# Shaping a minibinder against glutathione transferase GstA

GstA is a bacterial member of an enzyme family that attaches glutathione to electrophilic compounds. The site considered here is mostly helical, combining aromatic and small nonpolar side chains with several arginines and neighbouring loops.

Target sequence: MDLFFAPMSCSLATRIALYESGQDADFHRVALADKTVEDGRDYWTINPKGQVPALITDDGIVITEGPAVLQYVADRAPETRLAPAAGTTARYELQTWLNYISSEIHKYIYFTIFNPESPEEARRYAREVAAPKRYEFLARHLAGRDFLVGEDFTVADAYLTVTLNWAQPGGIDLSRWPALTDYHRRMAARPAVARAISEEAKLREAS

Starting binder, 73 residues: MSQEFIDELKEQYEKYKDEFLKYYDIDPDELPDDDEEGEELRAAVAFAQFWLYFFDLLENGDEEEIYLIFSSY

Backbone model:
Amino acid sequence: MDLFFAPMSCSLATRIALYESGQDADFHRVALADKTVEDGRDYWTINPKGQVPALITDDGIVITEGPAVLQYVADRAPETRLAPAAGTTARYELQTWLNYISSEIHKYIYFTIFNPESPEEARRYAREVAAPKRYEFLARHLAGRDFLVGEDFTVADAYLTVTLNWAQPGGIDLSRWPALTDYHRRMAARPAVARAISEEAKLREAS
Amino acid sequence: MSQEFIDELKEQYEKYKDEFLKYYDIDPDELPDDDEEGEELRAAVAFAQFWLYFFDLLENGDEEEIYLIFSSY
Repeated sequence: MDLFFAPMSCSLATRIALYESGQDADFHRVALADKTVEDGRDYWTINPKGQVPALITDDGIVITEGPAVLQYVADRAPETRLAPAAGTTARYELQTWLNYISSEIHKYIYFTIFNPESPEEARRYAREVAAPKRYEFLARHLAGRDFLVGEDFTVADAYLTVTLNWAQPGGIDLSRWPALTDYHRRMAARPAVARAISEEAKLREAS
Repeated sequence: MSQEFIDELKEQYEKYKDEFLKYYDIDPDELPDDDEEGEELRAAVAFAQFWLYFFDLLENGDEEEIYLIFSSY
């Protein structure tokens, strides 16, 4: 299967999931500014939304949107328990977290902070009001828990971890929430997570 | 991004860079998997390598690339 990615973006969650499950994939870097694959392909022909991640299955099906891609990766290796079985209550709990991370954390907080068109008041609101409210909720949930869902690392933990990496560049001090800081450190200590970050860090190019 | 925001990022880099640079070249796959010290070091390496990636983009004036990382979903 083929993963289209940009280094350190939300597509890193999919690399983490692949490494956590021991699955193999071909990784294709996308230059997001001009929508080209590093091998010269026109990225618009692969994903009409021009976004990462995009996954092409071994059967040639294109899956887009991080939460859908993550669940596909998990369901290829159900023995790894990266997602609860489809149709169970626990699977709906996973989907709740994936949607929360995607909408409330990724887009509402971090897209707002980093979008050059955002008014400065909106960036401050995201950092000073929106993020603390959501991180207080997450910290309460994670108090006394190792993972977001049940007793296993899931693709929701992969996605949340990637968004927590963005806090420092976004001007948000996670040390304000000790349970969340401890969670982030425990996730980063996982061999697959650290490897995924290291592999993408190596793609840094001084131009 | 506003110049105020860029200045804040550069301030944080200067505050922490000496600590982060300790971990720049460490391969996390070479660290012990079942040792508490290895786990702590692995997390420190991951955080440092992630942050130094963003700092390099910022120093090179690649602010559009920084934004685009978050605009793709």

Every structure here is computed, and every verdict on binding comes from a prediction, not a measurement. Each trial mutates the incumbent, the best binder so far, and its mutations are kept only where stated.

## Helix 2, helix 3 and the tail

Trial 1 is Q12E+Y67F+Y73F. Binder Q12 grazes the target, Y67 lies against target F111, F114, N115 and P116, and Y73 meets target E65, H106 and K107. The set is predicted to be neutral. F67 keeps the same partners, suggesting that its hydroxyl is dispensable, while E12 and F73 make little contact.

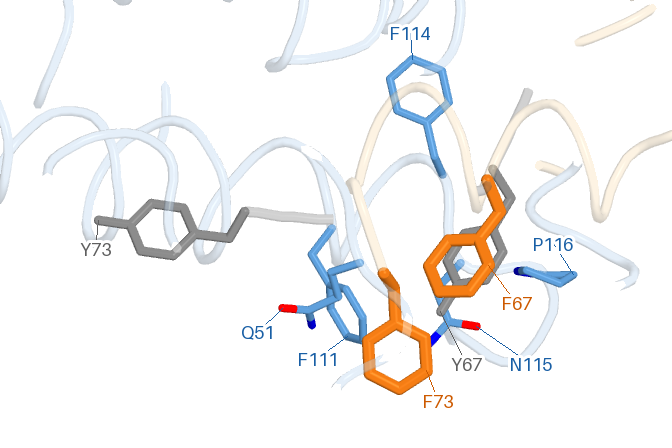
Y73F and Y67F near target Q51, F111 and F114, with old side chains gray, new ones orange and target residues blue. Only one of the repeated predictions is pictured each time, with dashes for its possible hydrogen bonds; the text goes by what most predictions agree on, which may be fewer bonds.

Trial 2, L52E+D56Q+N60F, replaces an aspartate salt-bridged to target R204 and two residues without steady contacts. It is predicted to be deleterious. Q56 still touches R204, but the charge pairing is gone. That loss is a plausible cause, although the other mutations could disturb the binder itself.

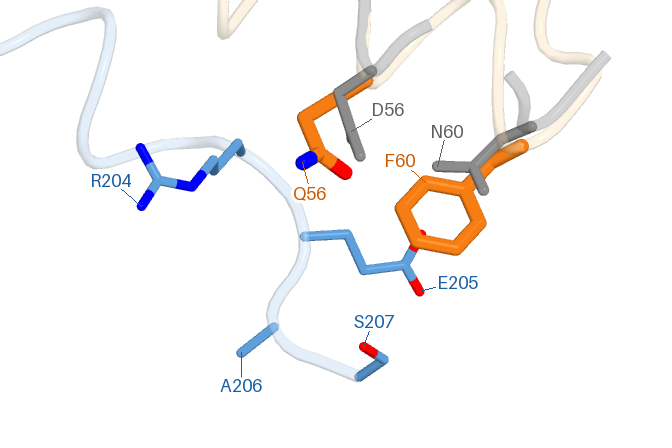
D56Q and N60F with target R204 through S207.

In trial 3, E4Y+Y53L, binder E4 starts near the like-charged target E120, and Y53 against target P7, M8, A201 and R204. The prediction is neutral. Y4 finds no steady partner, and L53 retains most of the tyrosine's neighbours, so a ring may be optional there.

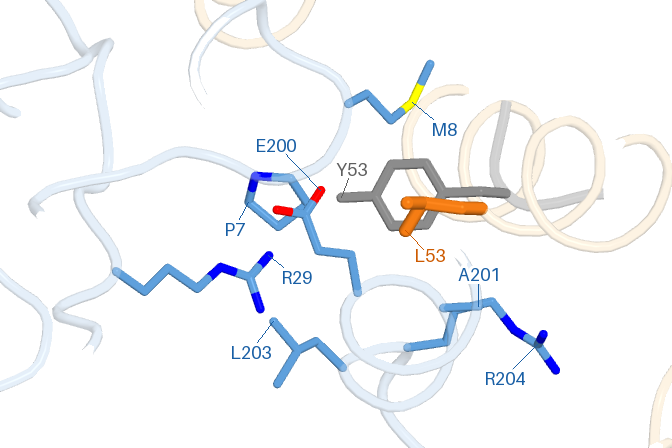
Y53L among target P7, M8, E200 and A201.

Trial 4, A43S+Y73M, changes the terminal tyrosine beside target H106 and an alanine nestled against target R185, A188 and A189. This too is predicted to be neutral. The small S43 fits the same spot. M73 forms backbone hydrogen bonds with target V52 and G66, without evident net gain.

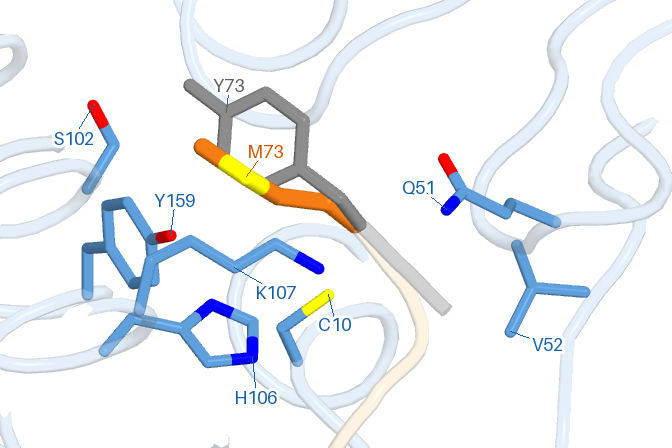
Y73M with target V52, S102, H106 and K107.

Trial 5 is Q49I+Y67F. Binder Q49 hydrogen-bonds to target S198, and Y67 covers the patch around target F114. The pair is predicted to be deleterious. I49 touches target I197 and S198 but cannot make that bond, and F67 covers less of its patch. Since Y67F was tolerated in trial 1, Q49I is the likelier cause.

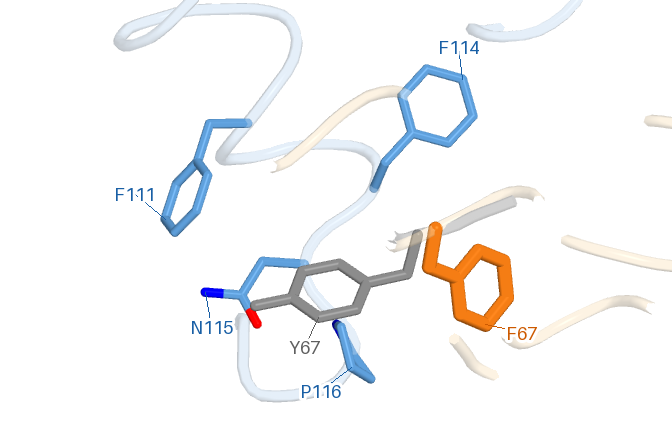
Y67F beside target F111, F114, N115 and P116.

Trial 6, D62N+E64W, alters a loop residue with no steady contact and a glutamate that brushes target A33. The predicted effect is neutral. W64 reaches target P116, a contact perhaps too peripheral to matter.

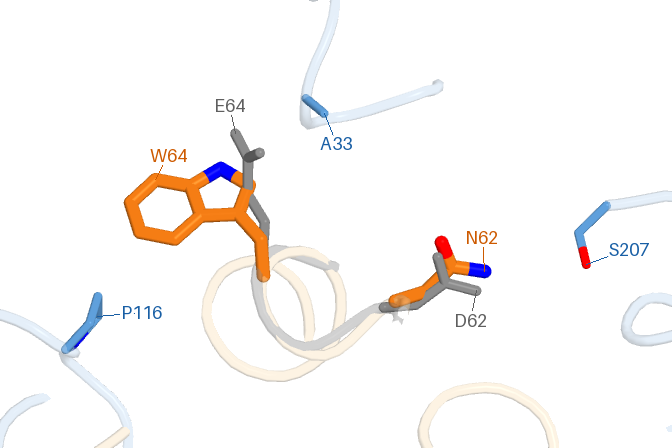
E64W and D62N with target A33, P116 and S207.

Trial 7, D62N+Y67L, repeats the loop mutation and removes the ring lying on target F111 and F114. Again the prediction is neutral. L67 touches only target P116, but new hydrogen bonds elsewhere, to target Q168 and R29, may compensate.

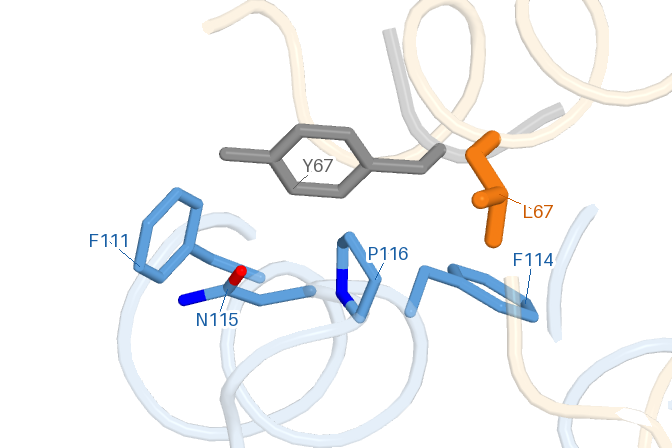
Y67L beside target F111, F114, N115 and P116.

## Along the target's C-terminal helices

Trial 8, A43L+Q49F, changes the alanine against target A188 and the glutamine bonded to target S198. It is predicted to be strongly deleterious. The complex cannot be modelled reliably, so the new contacts are unknown. Crowding at binder position 43 and loss of the polar group at 49 would both fit the earlier trials.

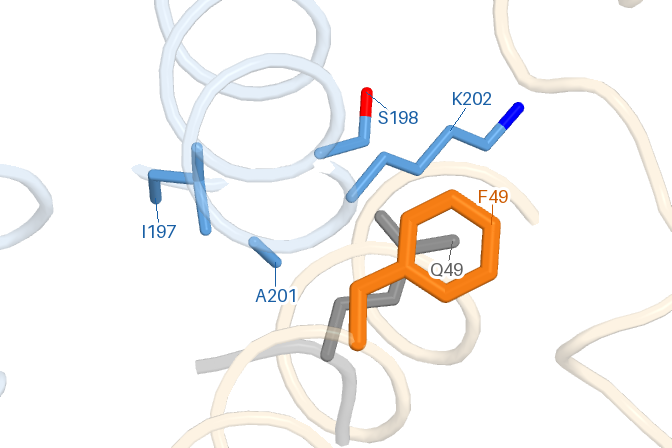
Q49F with target I197, S198, A201 and K202.

In trial 9, F50I+Y53W, binder F50 initially contacts target M8, N165, W166 and P169, while Y53 sits by target M8 and A201. The combination is predicted to be neutral. W53 preserves the tyrosine's partners, whereas I50 touches only target N165 and I197. Both may be harmless, or their effects may cancel.

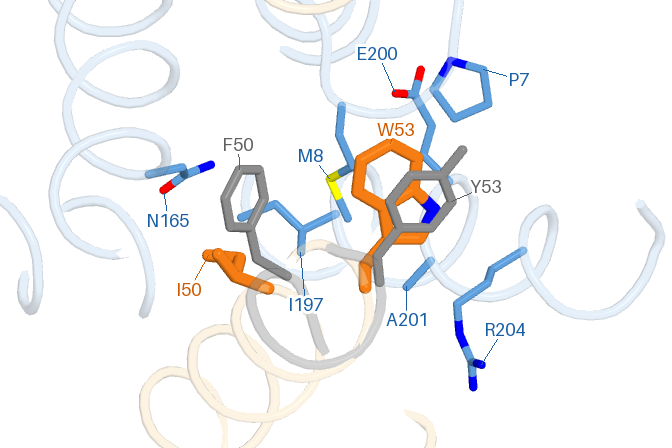
Y53W and F50I with target M8, N165, I197 and A201.

Trial 10, Y24W+Y53W, pairs that same mutation beside target M8 with one at a helix 1 tyrosine lacking steady contact. It is predicted to be beneficial and becomes the incumbent. W24 rests on target A201 and K202, and its backbone hydrogen-bonds to K202, while W53 stays against target M8, A201 and R204. The added surface at position 24 plausibly helps, though neither mutation is tested alone.

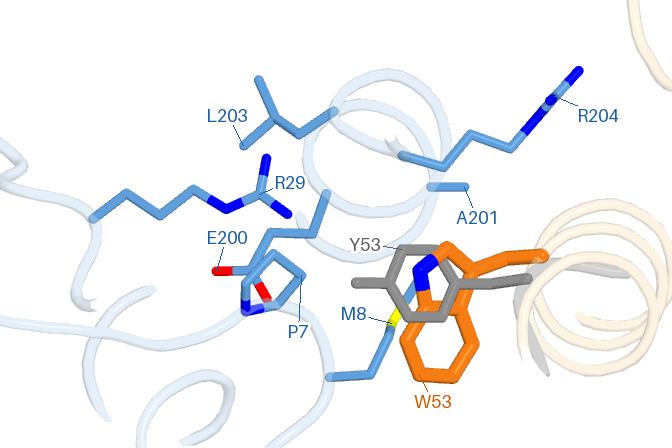
Y53W among target P7, M8, A201 and R204.

Trial 11, W53F+Y67F, exchanges the rings facing target M8 and F114, respectively. The result is predicted to be neutral. Both phenylalanines keep their predecessors' partners, and F53 adds target P7, suggesting that these patches accept various rings.

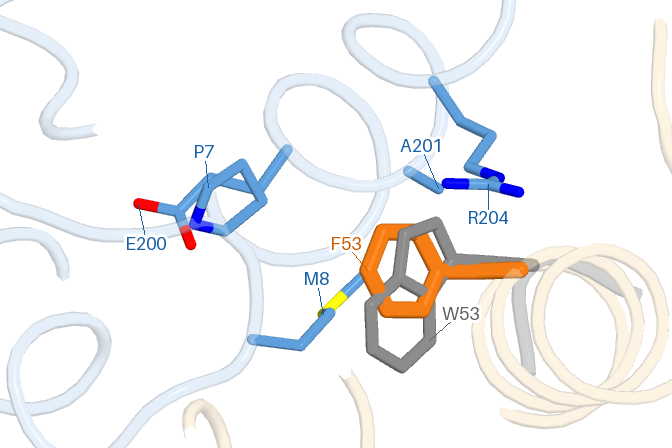
W53F among target P7, M8, A201 and R204.

Trial 12 is P28D+F47I. Binder P28 leans from a loop onto target A194 and S198, and F47 onto target H184, R185 and A188. The prediction is strongly deleterious. D28 only skims the surface and I47 retains just A188. Lost nonpolar packing probably outweighs a new salt bridge between binder D27 and target K202.

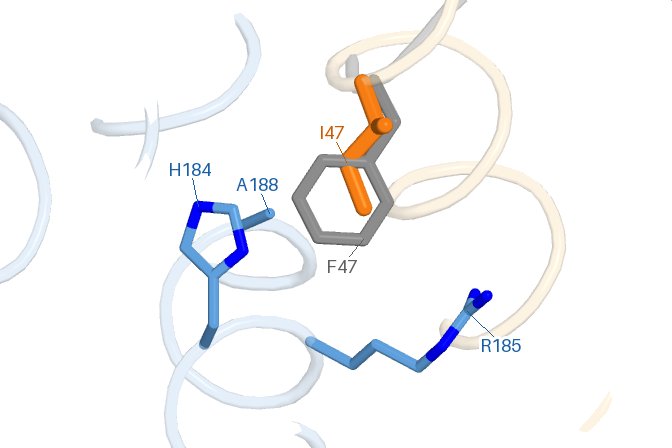
F47I against target H184, R185 and A188.

## The binder's ends and the interface rim

Trial 13 is F5E+Y67F+Y73N. In the incumbent, F5 touches target R127, Y67 covers the target F114 patch, and Y73 lies against target P67, S102, H106 and K107. The set is predicted to be beneficial, and all three mutations carry forward. E5 forms salt bridges with target R123 and R127, while F67 keeps the same neighbours. N73 retains backbone bonds to target Q51 and V52 and adds hydrogen bonds to target E65, G66, S102 and Y159. Better polar matching at either end, or both, could explain the gain.

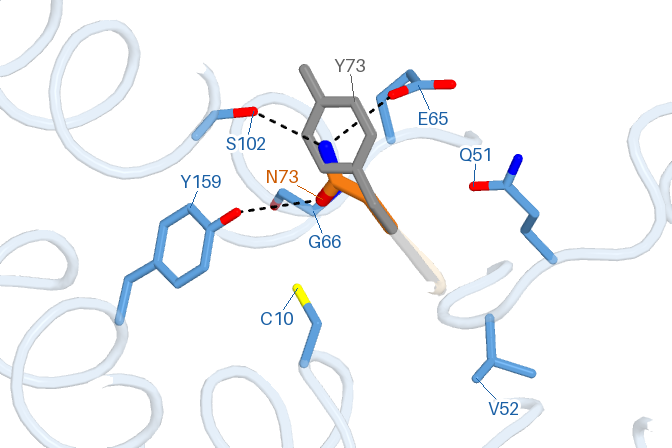
Y73N with target Q51, V52, E65, G66, S102 and Y159.

Trial 14, W51Y+G61A, changes a helix 2 ring touching target Q168 and a loop glycine with no steady partner. Predicted to be beneficial, it becomes the incumbent. Y51 still touches Q168 and A61 gains no contact, so the contacts do not explain the improvement.

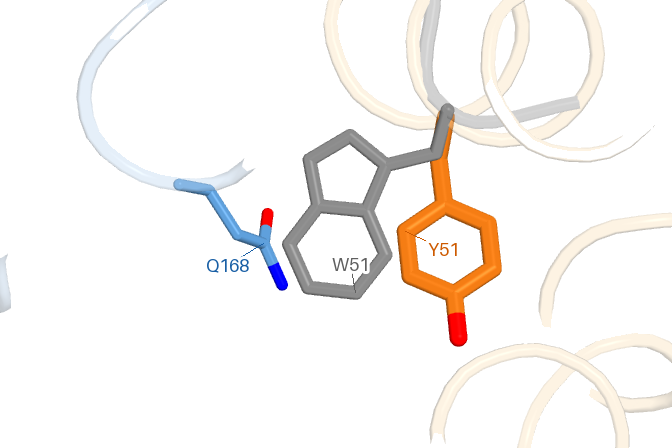
W51Y beside target Q168.

Trial 15 is D33Y+R42V. Binder D33 grazes target P191, while R42 lies along target A189, P191 and A194 and hydrogen-bonds to the A189 backbone. The pair is predicted to be deleterious. Y33 settles against P191, but V42 reaches only A189 and loses the bond. The arginine's length and hydrogen bonding are probably missed.

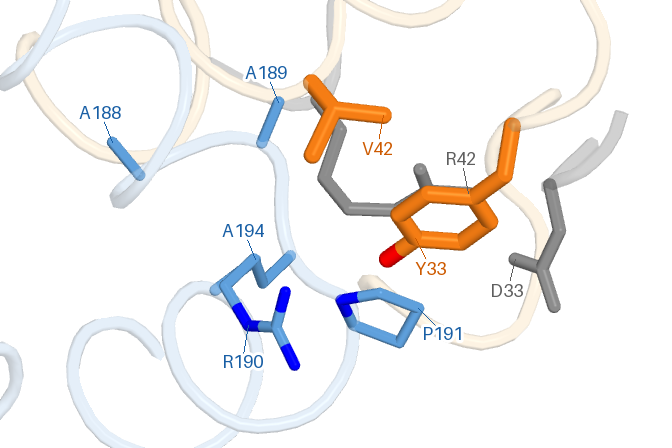
R42V and D33Y with target A189, P191 and A194.

## The whole interface

The best design comes from trial 14 and carries F5E+Y24W+W51Y+Y53W+G61A+Y67F+Y73N. Its predicted binding is far better than the starting design's, and its interface is modelled with confidence.

Final sequence: MSQEEIDELKEQYEKYKDEFLKYWDIDPDELPDDDEEGEELRAAVAFAQFYLWFFDLLENADEEEIFLIFSSN

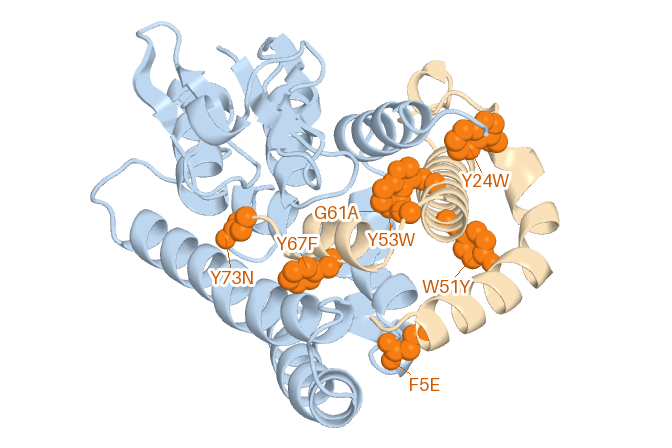
The final complex, with the target pale blue, the binder pale orange and mutated side chains as orange spheres.

The predictions favor a binder that lays nonpolar side chains along the target's C-terminal helices: W24, P28, F47 and a small residue at 43. Binder position 53 accepts several large hydrophobic residues, and a ring at 67 covers the target F114 patch, though leucine is tolerated.

Around this packing, they favor matched polar groups: binder E5 with target R123 and R127, binder R42 with the target A189 backbone, binder Q49 with target S198, binder D56 with target R204, and binder N73 with target S102 and Y159. They argue against bulk at 43, hydrophobic replacements at 42 and 49, charge at 28, and removing the ring at 47 or the acid at 56. Because the mutations come in groups, each of these preferences remains an inference.